User: What is the target?

Model: It is a STAS domain-containing protein from Bacillales, possibly just one domain of it. The site is a mostly helical surface with a short stretch of loop.

User: Here is the target sequence: MGSFNFNVNSEEKIFDVKVEGSFSEGDAVSFINQYNKHTASFNPTEYIIDLDCTDLKVSDNDVLPMLEQCYKMYKESGFSKVIFKIKQNTILKMQLGRIARSTGLSNYEIIEV

And the starting minibinder, 67 residues long: MDFERVVEISRTEGDRPLRRMLRGVIRARRRASSPHERRQLAISINILRYMARKGEEHARARAAGGQ

This is the structural model for those sequences.
């Protein structure tokens, strides 16, 4: 089961997103619905999105296509920077970088904590 | 867009209903004047394409007896 939480920090111009657990397709759809609702209330081009994925369980190949759609969503929103925070994991970091290249997301940073 | 409904259609009805929806959303994006609306419609287009492909894959698996 996956869960997520959103916080719009208008003082710092940061869209804080926490994702955790194992995401199903249904969880990803719910995430996208709420993401769209929150991003309608501000101009994402003025904001950084900070994705805290440190408690996210990376499972099998079935989640990679949905993660790719989320990358396209971040790119389409036009955030000034996209930050992914993960636990130290070289394989995951390489996979996230490859998805960024394949989707054309160029203004990202992956932070291992 | 009701993406939970889109997921259900993808599982049970294949790709044709989703591709019909996709054409409608593409037309709506062409007519949208708001940058925000255009961005949200672009996101919907990407999801519909993905879910239509998944619906086609589900239908193909059923035909091959790979359920």
């Amino acid at each position: 089961m996956g869960s997520f939480n959103f916080n719009v920090n208008s003082e710092e111009k940061i869209f804080d997103v926490k994702v955790e657990g194992s995401f199903s397709e249904g969880d990803a759809v719910s995430f996208i619905n709420q993401y769209n609702k929150h991003t309608a209330s501000f101009n994402p081009t003025e904001y950084i999105i900070d994705l805290d994925c440190t408690d996210l369980k990376v499972s099998d190949n079935d989640v990679l296509p949905m993660l790719e759609q989320c990358y396209k969503m971040y790119k389409e929103s036009g955030f000034s920077k996209v930050i992914f925070k993960i636990k130290q994991n070289t394989i995951l970091k390489m996979q996230l970088g490859r998805i960024a290249r394949s989707t054309g997301l160029s203004n990202y940073e992956i932070i291992e904590v | 867009m009701d993406f939970e409904r889109v997921v259900e259609i993808s599982r049970t009805e294949g790709d044709r209903p989703l591709r019909r929806m996709l054409r409608g959303v593409i037309r709506a994006r062409r007519r949208a004047s708001s940058p925000h609306e255009r961005r949200q419609l672009a996101i919907s287009i990407n999801i519909l394409r993905y879910m239509a492909r998944k619906g086609e894959e589900h239908a193909r698996a059923r035909a091959a007896g790979g359920q």

How are its variants compared?

Model: Each is set against the template, the best design so far. All structures and effects are computed, with none measured by experiment.

User: What does V7M do in the binder's first helix?

Model: The starting design has no reliable placement on the target, so V7 has no contacts to describe. The change is predicted to stabilize the complex greatly, and this variant becomes the template. M7 rests against target V29, suggesting that the longer nonpolar side chain reaches a patch that valine cannot.

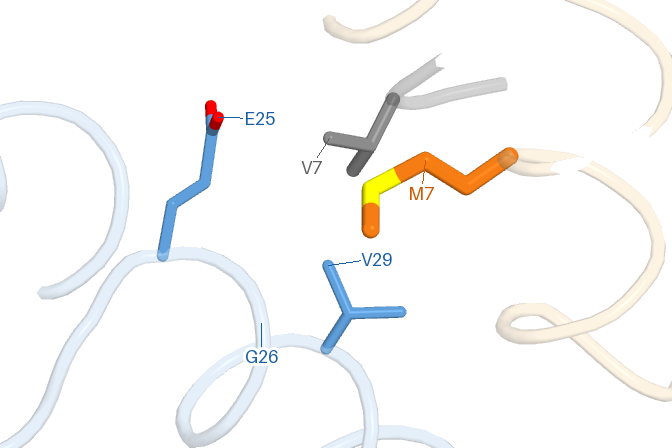
V7M near target E25, G26 and V29, with the old side chain gray, the new one orange and target residues blue. Here and below, any dashes link polar atoms that lie close in one sampled model; the description keeps to bonds found in a majority of the models.

User: What about I43W in the third helix?

Model: Binder I43 lies against target M73, E76 and S77. Tryptophan is predicted to destabilize the complex severely, so the template keeps isoleucine. The variant has no dependable bound arrangement, perhaps because the broad ring fits poorly here.

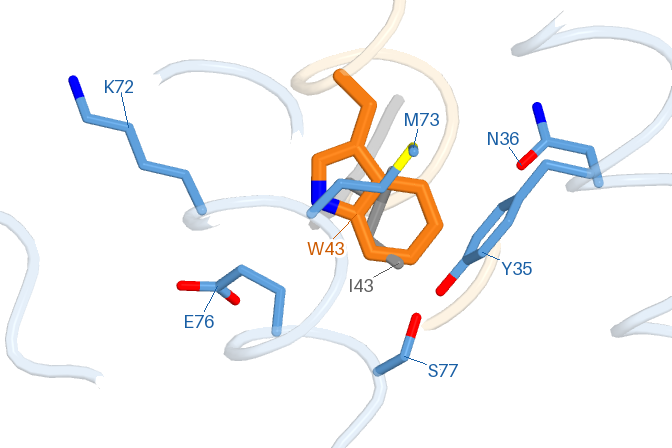
I43W with target Y35, N36, K72, M73, E76 and S77.

User: And F3N, back in the first helix?

Model: Binder F3 contacts target I32 and N33, and its backbone hydrogen bonds to N33. A large destabilization is predicted, and F3 stays. The binder sits differently, with N3 making no lasting contact. The aromatic ring probably supplies nonpolar packing that a small amide cannot.

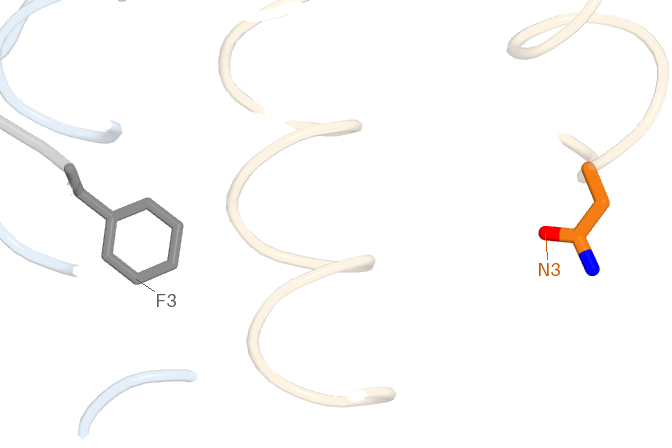
F3N, with the old binder overlaid on the new pose and no target residue near enough to draw.

User: How does Y50M fare?

Model: Y50, in the binder's third helix, covers target P65, M66 and Q69. Methionine is predicted to destabilize the complex sharply and is not kept. This variant cannot be placed with confidence, which suggests that a flexible chain is a poor substitute for a flat ring on this surface.

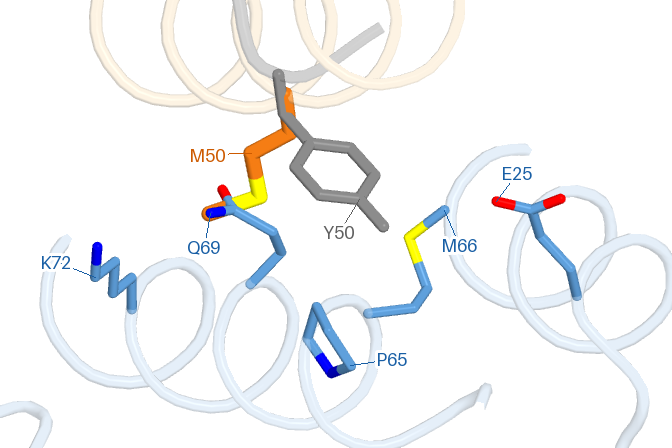
Y50M overlaid on the earlier design's pose, near target P65, M66 and Q69.

User: What happens with Q40H?

Model: Binder Q40, also in the third helix, hydrogen bonds to the backbone of target N36 and to T39, which it leans on too. The change is predicted to destabilize the complex, so Q40 remains. H40 touches target N36 and A40 without those bonds; its rigid ring likely cannot present polar atoms where glutamine does.

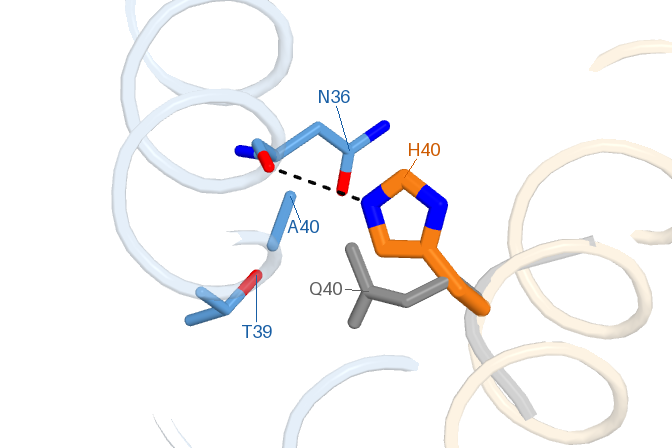
Q40H beside target N36, T39 and A40.

User: And H36F, a turn earlier in that helix?

Model: Binder H36 hydrogen bonds to the backbone of target T39 and F42 and rests on A40. The prediction is a less stable complex, leaving the template as it is. F36 contacts target A40 and P44, but its ring cannot form those bonds, a likely cause. Binder Q40 also loses its hydrogen bonds, and F3 its packing against target N33.

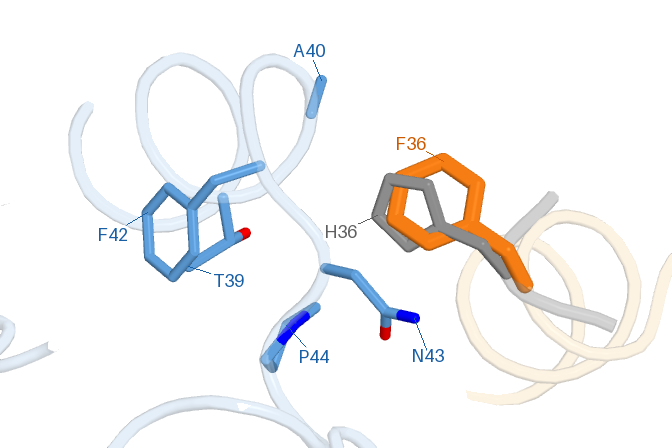
H36F with target T39, A40, F42 and P44.

User: What does Q40N do?

Model: It shortens the binder glutamine that links target T39 and the N36 backbone. This is predicted to destabilize the complex heavily, and it is dropped. N40 holds no steady contact, while binder H36 loses its bond to target F42 and I43 leaves target S77. Since the amide is retained, reach appears to matter.

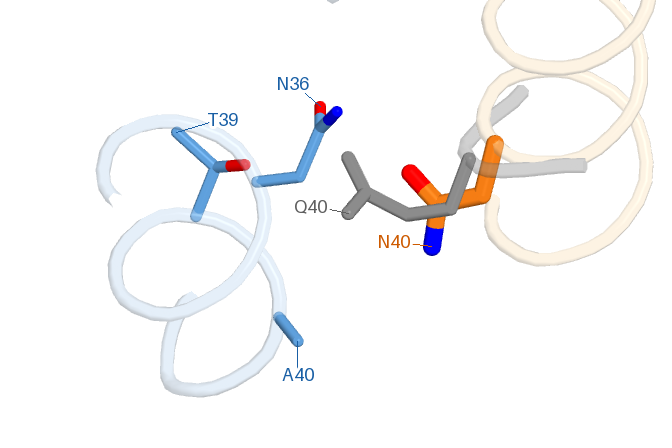
Q40N near target N36, T39 and A40.

User: How about H36Q?

Model: This replaces the binder histidine that bonds to the target backbone at T39 and F42. Glutamine is predicted to destabilize the complex, so H36 stays. Q36 bonds only to F42, and binder Q40 loses its hold on target N36 and T39. Polarity alone seems insufficient without suitable geometry.

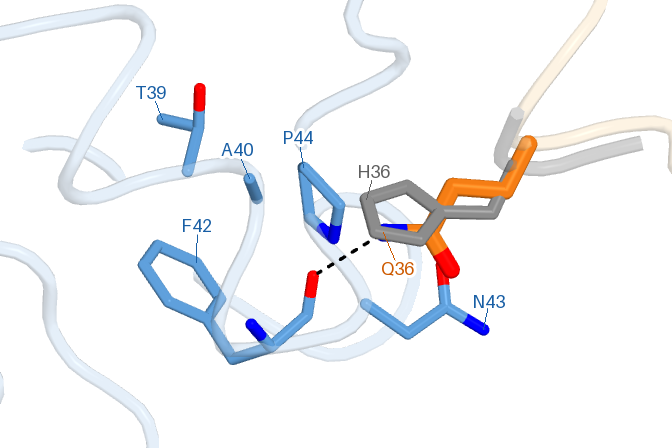
H36Q alongside target T39, A40, F42 and P44.

User: What about M1T at the binder's tip?

Model: M1 sits in a loop and only grazes target N33. The change is predicted to destabilize the complex greatly and is not carried forward. No reliable bound arrangement emerges, and methionine's faint contact does not explain why.

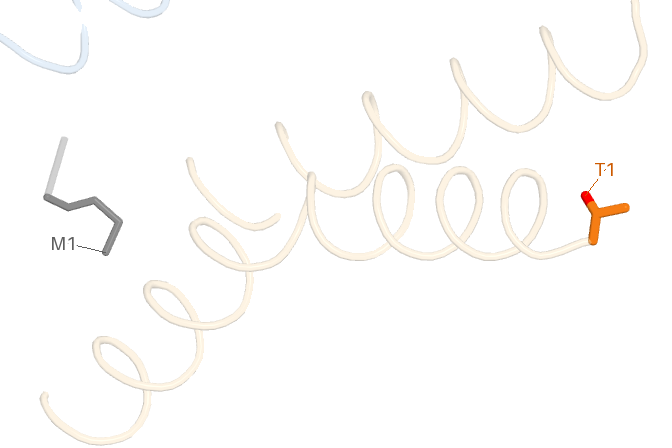
M1T overlaid on the earlier design's pose, with no target residue near enough to draw.

User: And Y50F?

Model: This removes the hydroxyl from the binder ring lying on target P65, M66 and Q69. Predicted stability is about the same, and the template keeps tyrosine. F50 covers the same residues, though binder F3 loses its packing against target N33. Taken with Y50M, this suggests the ring matters and the hydroxyl is dispensable.

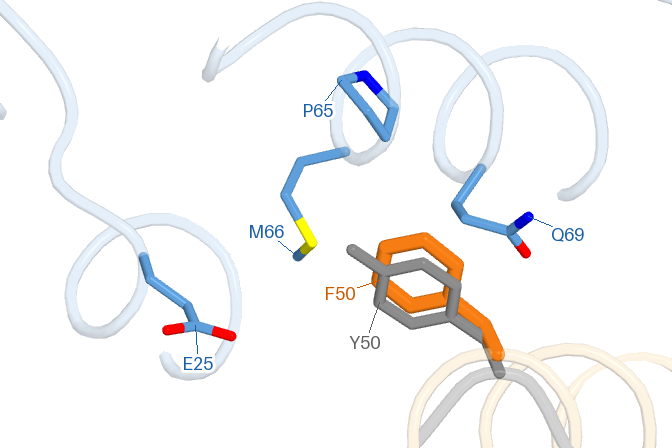
Y50F with target E25, P65, M66 and Q69.

User: What does E4T do in the first helix?

Model: Binder E4 touches target V29 and S30 and hydrogen bonds to S30. Threonine is predicted to stabilize the complex, and it joins M7 in the template. T4 bonds to target N33 instead. Binder M7 gains contact with target G26, binder M51 moves from target V29 to M66, and F3 stops packing against N33. The shorter side chain and new bond may let the binder settle more favorably.

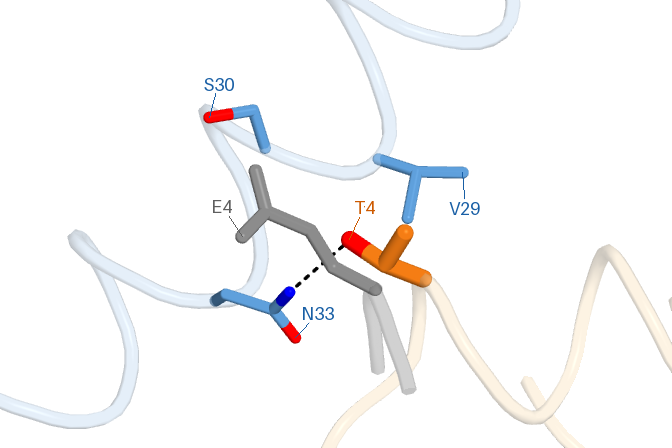
E4T beside target V29, S30 and N33.

User: How does H36N compare with that template?

Model: Binder H36 still bonds to the backbone of target T39 and F42 and touches A40. Asparagine leaves predicted stability essentially unchanged, so histidine is retained. N36 preserves both bonds, while binder F3 and Q40 gain packing against target N33 and A40, respectively. Phenylalanine and glutamine each fail to keep that bonding pattern, so it is probably what this position needs.

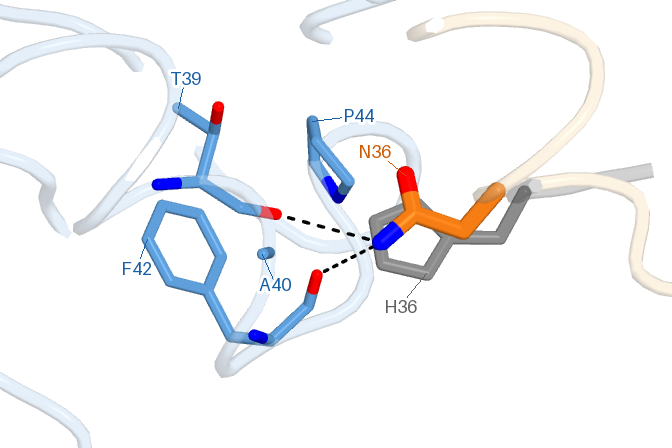
H36N near target T39, A40, F42 and P44.

User: And M51F in the third helix?

Model: Binder M51 lies against target M66. A more stable complex is predicted, and the template takes on F51 alongside T4 and M7. The ring touches both V29 and M66 of the target, plausibly spanning nonpolar side chains that methionine does not reach together in the preceding template.

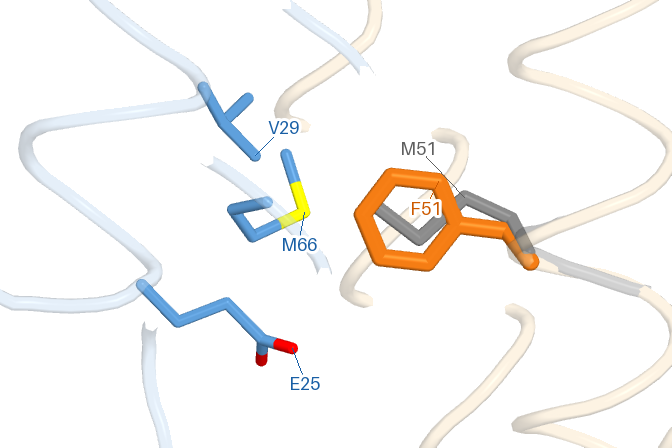
M51F with target E25, V29 and M66.

User: What happens with R39Y?

Model: R39, in the binder's third helix, hydrogen bonds to target N43 and the S77 backbone. Tyrosine is predicted to destabilize the complex strongly, so arginine stays. Y39 bonds to the target T39 backbone and contacts P44, E76 and S77. Other contacts appear too, but binder H36 loses its bond to target F42, Q40 its bond to T39, and I43 its contact with E76. The gains apparently cannot repay the disrupted polar network.

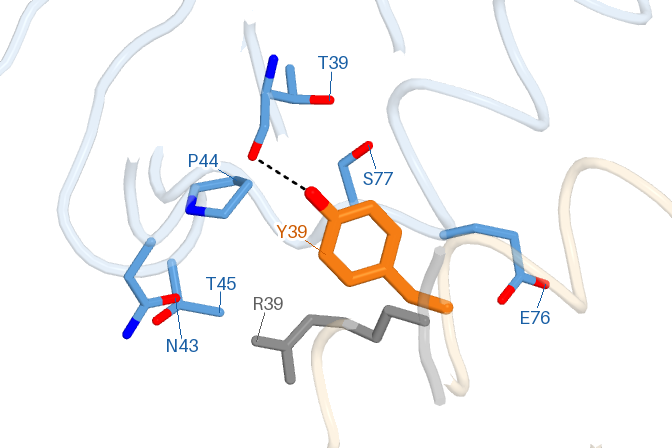
R39Y among target T39, N43, P44, E76 and S77.

User: What about D2R?

Model: D2, in the binder's opening loop, just brushes target N33. A large destabilization is predicted, and the change is left out. R2 also only skims N33, while binder I47 gains target Q69 and F51 loses target M66. Reversing the charge might disfavor the start of the helix, where acidic residues are often helpful, but the local contacts offer no explanation.

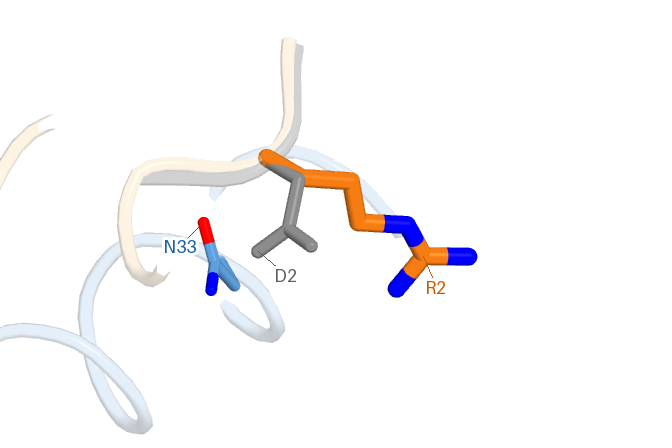
D2R beside target N33.

User: What does I43W do on the current template?

Model: Here binder I43 contacts target M73 and E76. Tryptophan is again predicted to destabilize the complex severely and is not adopted. This time it has a modelled position, against target N36 and M73. Binder I47 and Y50 gain contacts, but H36 loses its bonds to the target backbone and Q40 its bond to target T39. The bulk probably pushes the helix away from those partners.

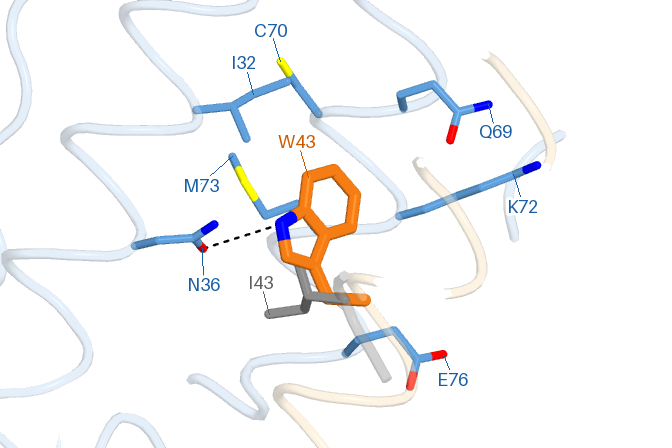
I43W with target I32, N36, Q69, M73 and E76.

User: And Y50P?

Model: Binder Y50 still lies across target P65, M66 and Q69. With proline, the complex is predicted to be far less stable, so tyrosine remains. The binder has no trustworthy placement. Proline removes the aromatic surface and lacks the backbone NH a helix uses, so it likely harms both packing and shape.

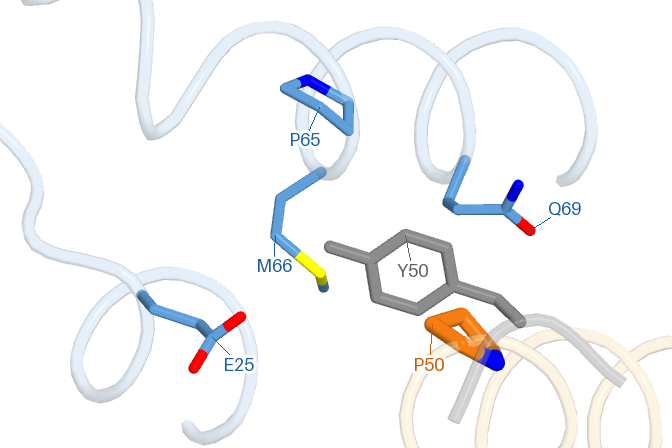
Y50P overlaid on the earlier design's pose, near target E25, P65, M66 and Q69.

User: How does A42L fare?

Model: A42, in the binder's third helix, touches target E76. Leucine is predicted neither to stabilize nor to destabilize the complex appreciably, and alanine stays. L42 meets the same residue, and binder I43 gains contact with target S77. There seems to be room for a larger side chain, but little to gain from it.

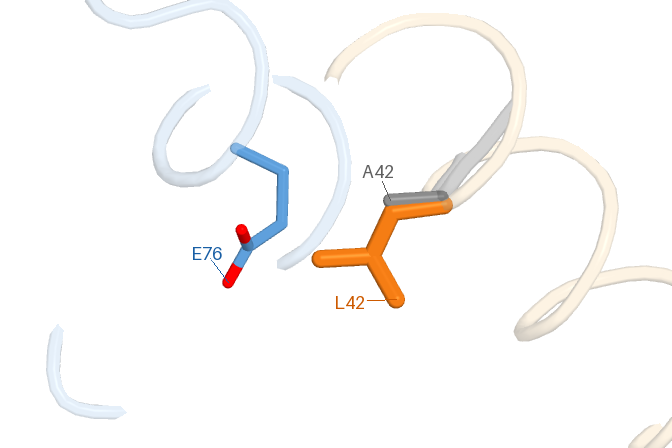
A42L next to target E76.

User: What about I43D?

Model: This puts a carboxylate where binder I43 meets target M73 and E76. It is predicted to destabilize the complex greatly, so I43 is kept. D43 hardly reaches either residue. Binder R39, Y50 and F51 gain contacts, but F3 and H36 lose their hydrogen bonds to the target. Aspartate probably sacrifices nonpolar packing and may be repelled by E76.

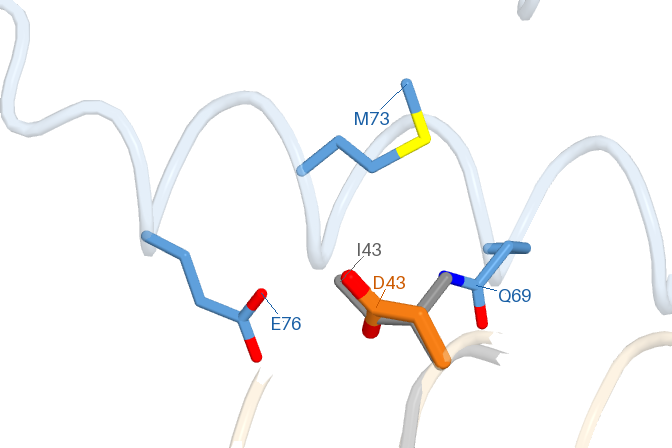
I43D, with the old binder overlaid on the new pose, near target Q69, M73 and E76.

User: Which design ranks highest overall?

Model: The variant carrying E4T, V7M and M51F, which together are predicted to stabilize the complex greatly relative to the start and give a confidently modelled interface. Its sequence is: MDFTRVMEISRTEGDRPLRRMLRGVIRARRRASSPHERRQLAISINILRYFARKGEEHARARAAGGQ

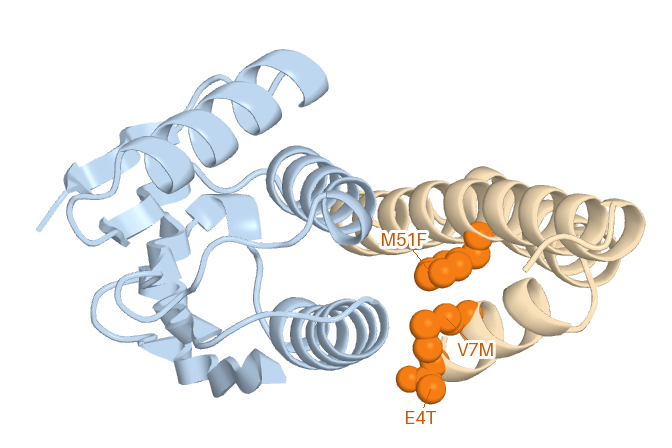
The whole final complex, with the target pale blue, the binder pale orange and side chains that differ from the start as orange spheres.

User: What does this target want from a binder?

Model: The predictions favor nonpolar packing combined with closely fitted hydrogen bonds, supplied by the binder's first and third helices. In the first, they favor an aromatic F3 against target I32, a small polar T4 bonding to N33, and a long nonpolar M7 over E25, G26 and V29. Binder R11 adds a salt bridge to target E25, though no variant tests it.

In the third helix, they favor tyrosine or phenylalanine at 50 over target P65, M66 and Q69, phenylalanine at 51 across V29 and M66, and a moderately sized nonpolar residue at 43 against M73 and E76. Binder I47, also untested, rests on target I32, and position 42 accepts alanine or leucine. The polar end does best with histidine or asparagine at 36 for the target's T39 and F42 backbone, arginine at 39 for N43 and the S77 backbone, and glutamine at 40 for T39 and the N36 backbone.

The predictions disfavor tryptophan or aspartate at binder position 43, loss of the aromatic ring at 3 or 50, and trading the hydrogen bonds at 36, 39 or 40 for extra packing. They also disfavor M1T and D2R, so a residue that scarcely meets the target is not necessarily free to change.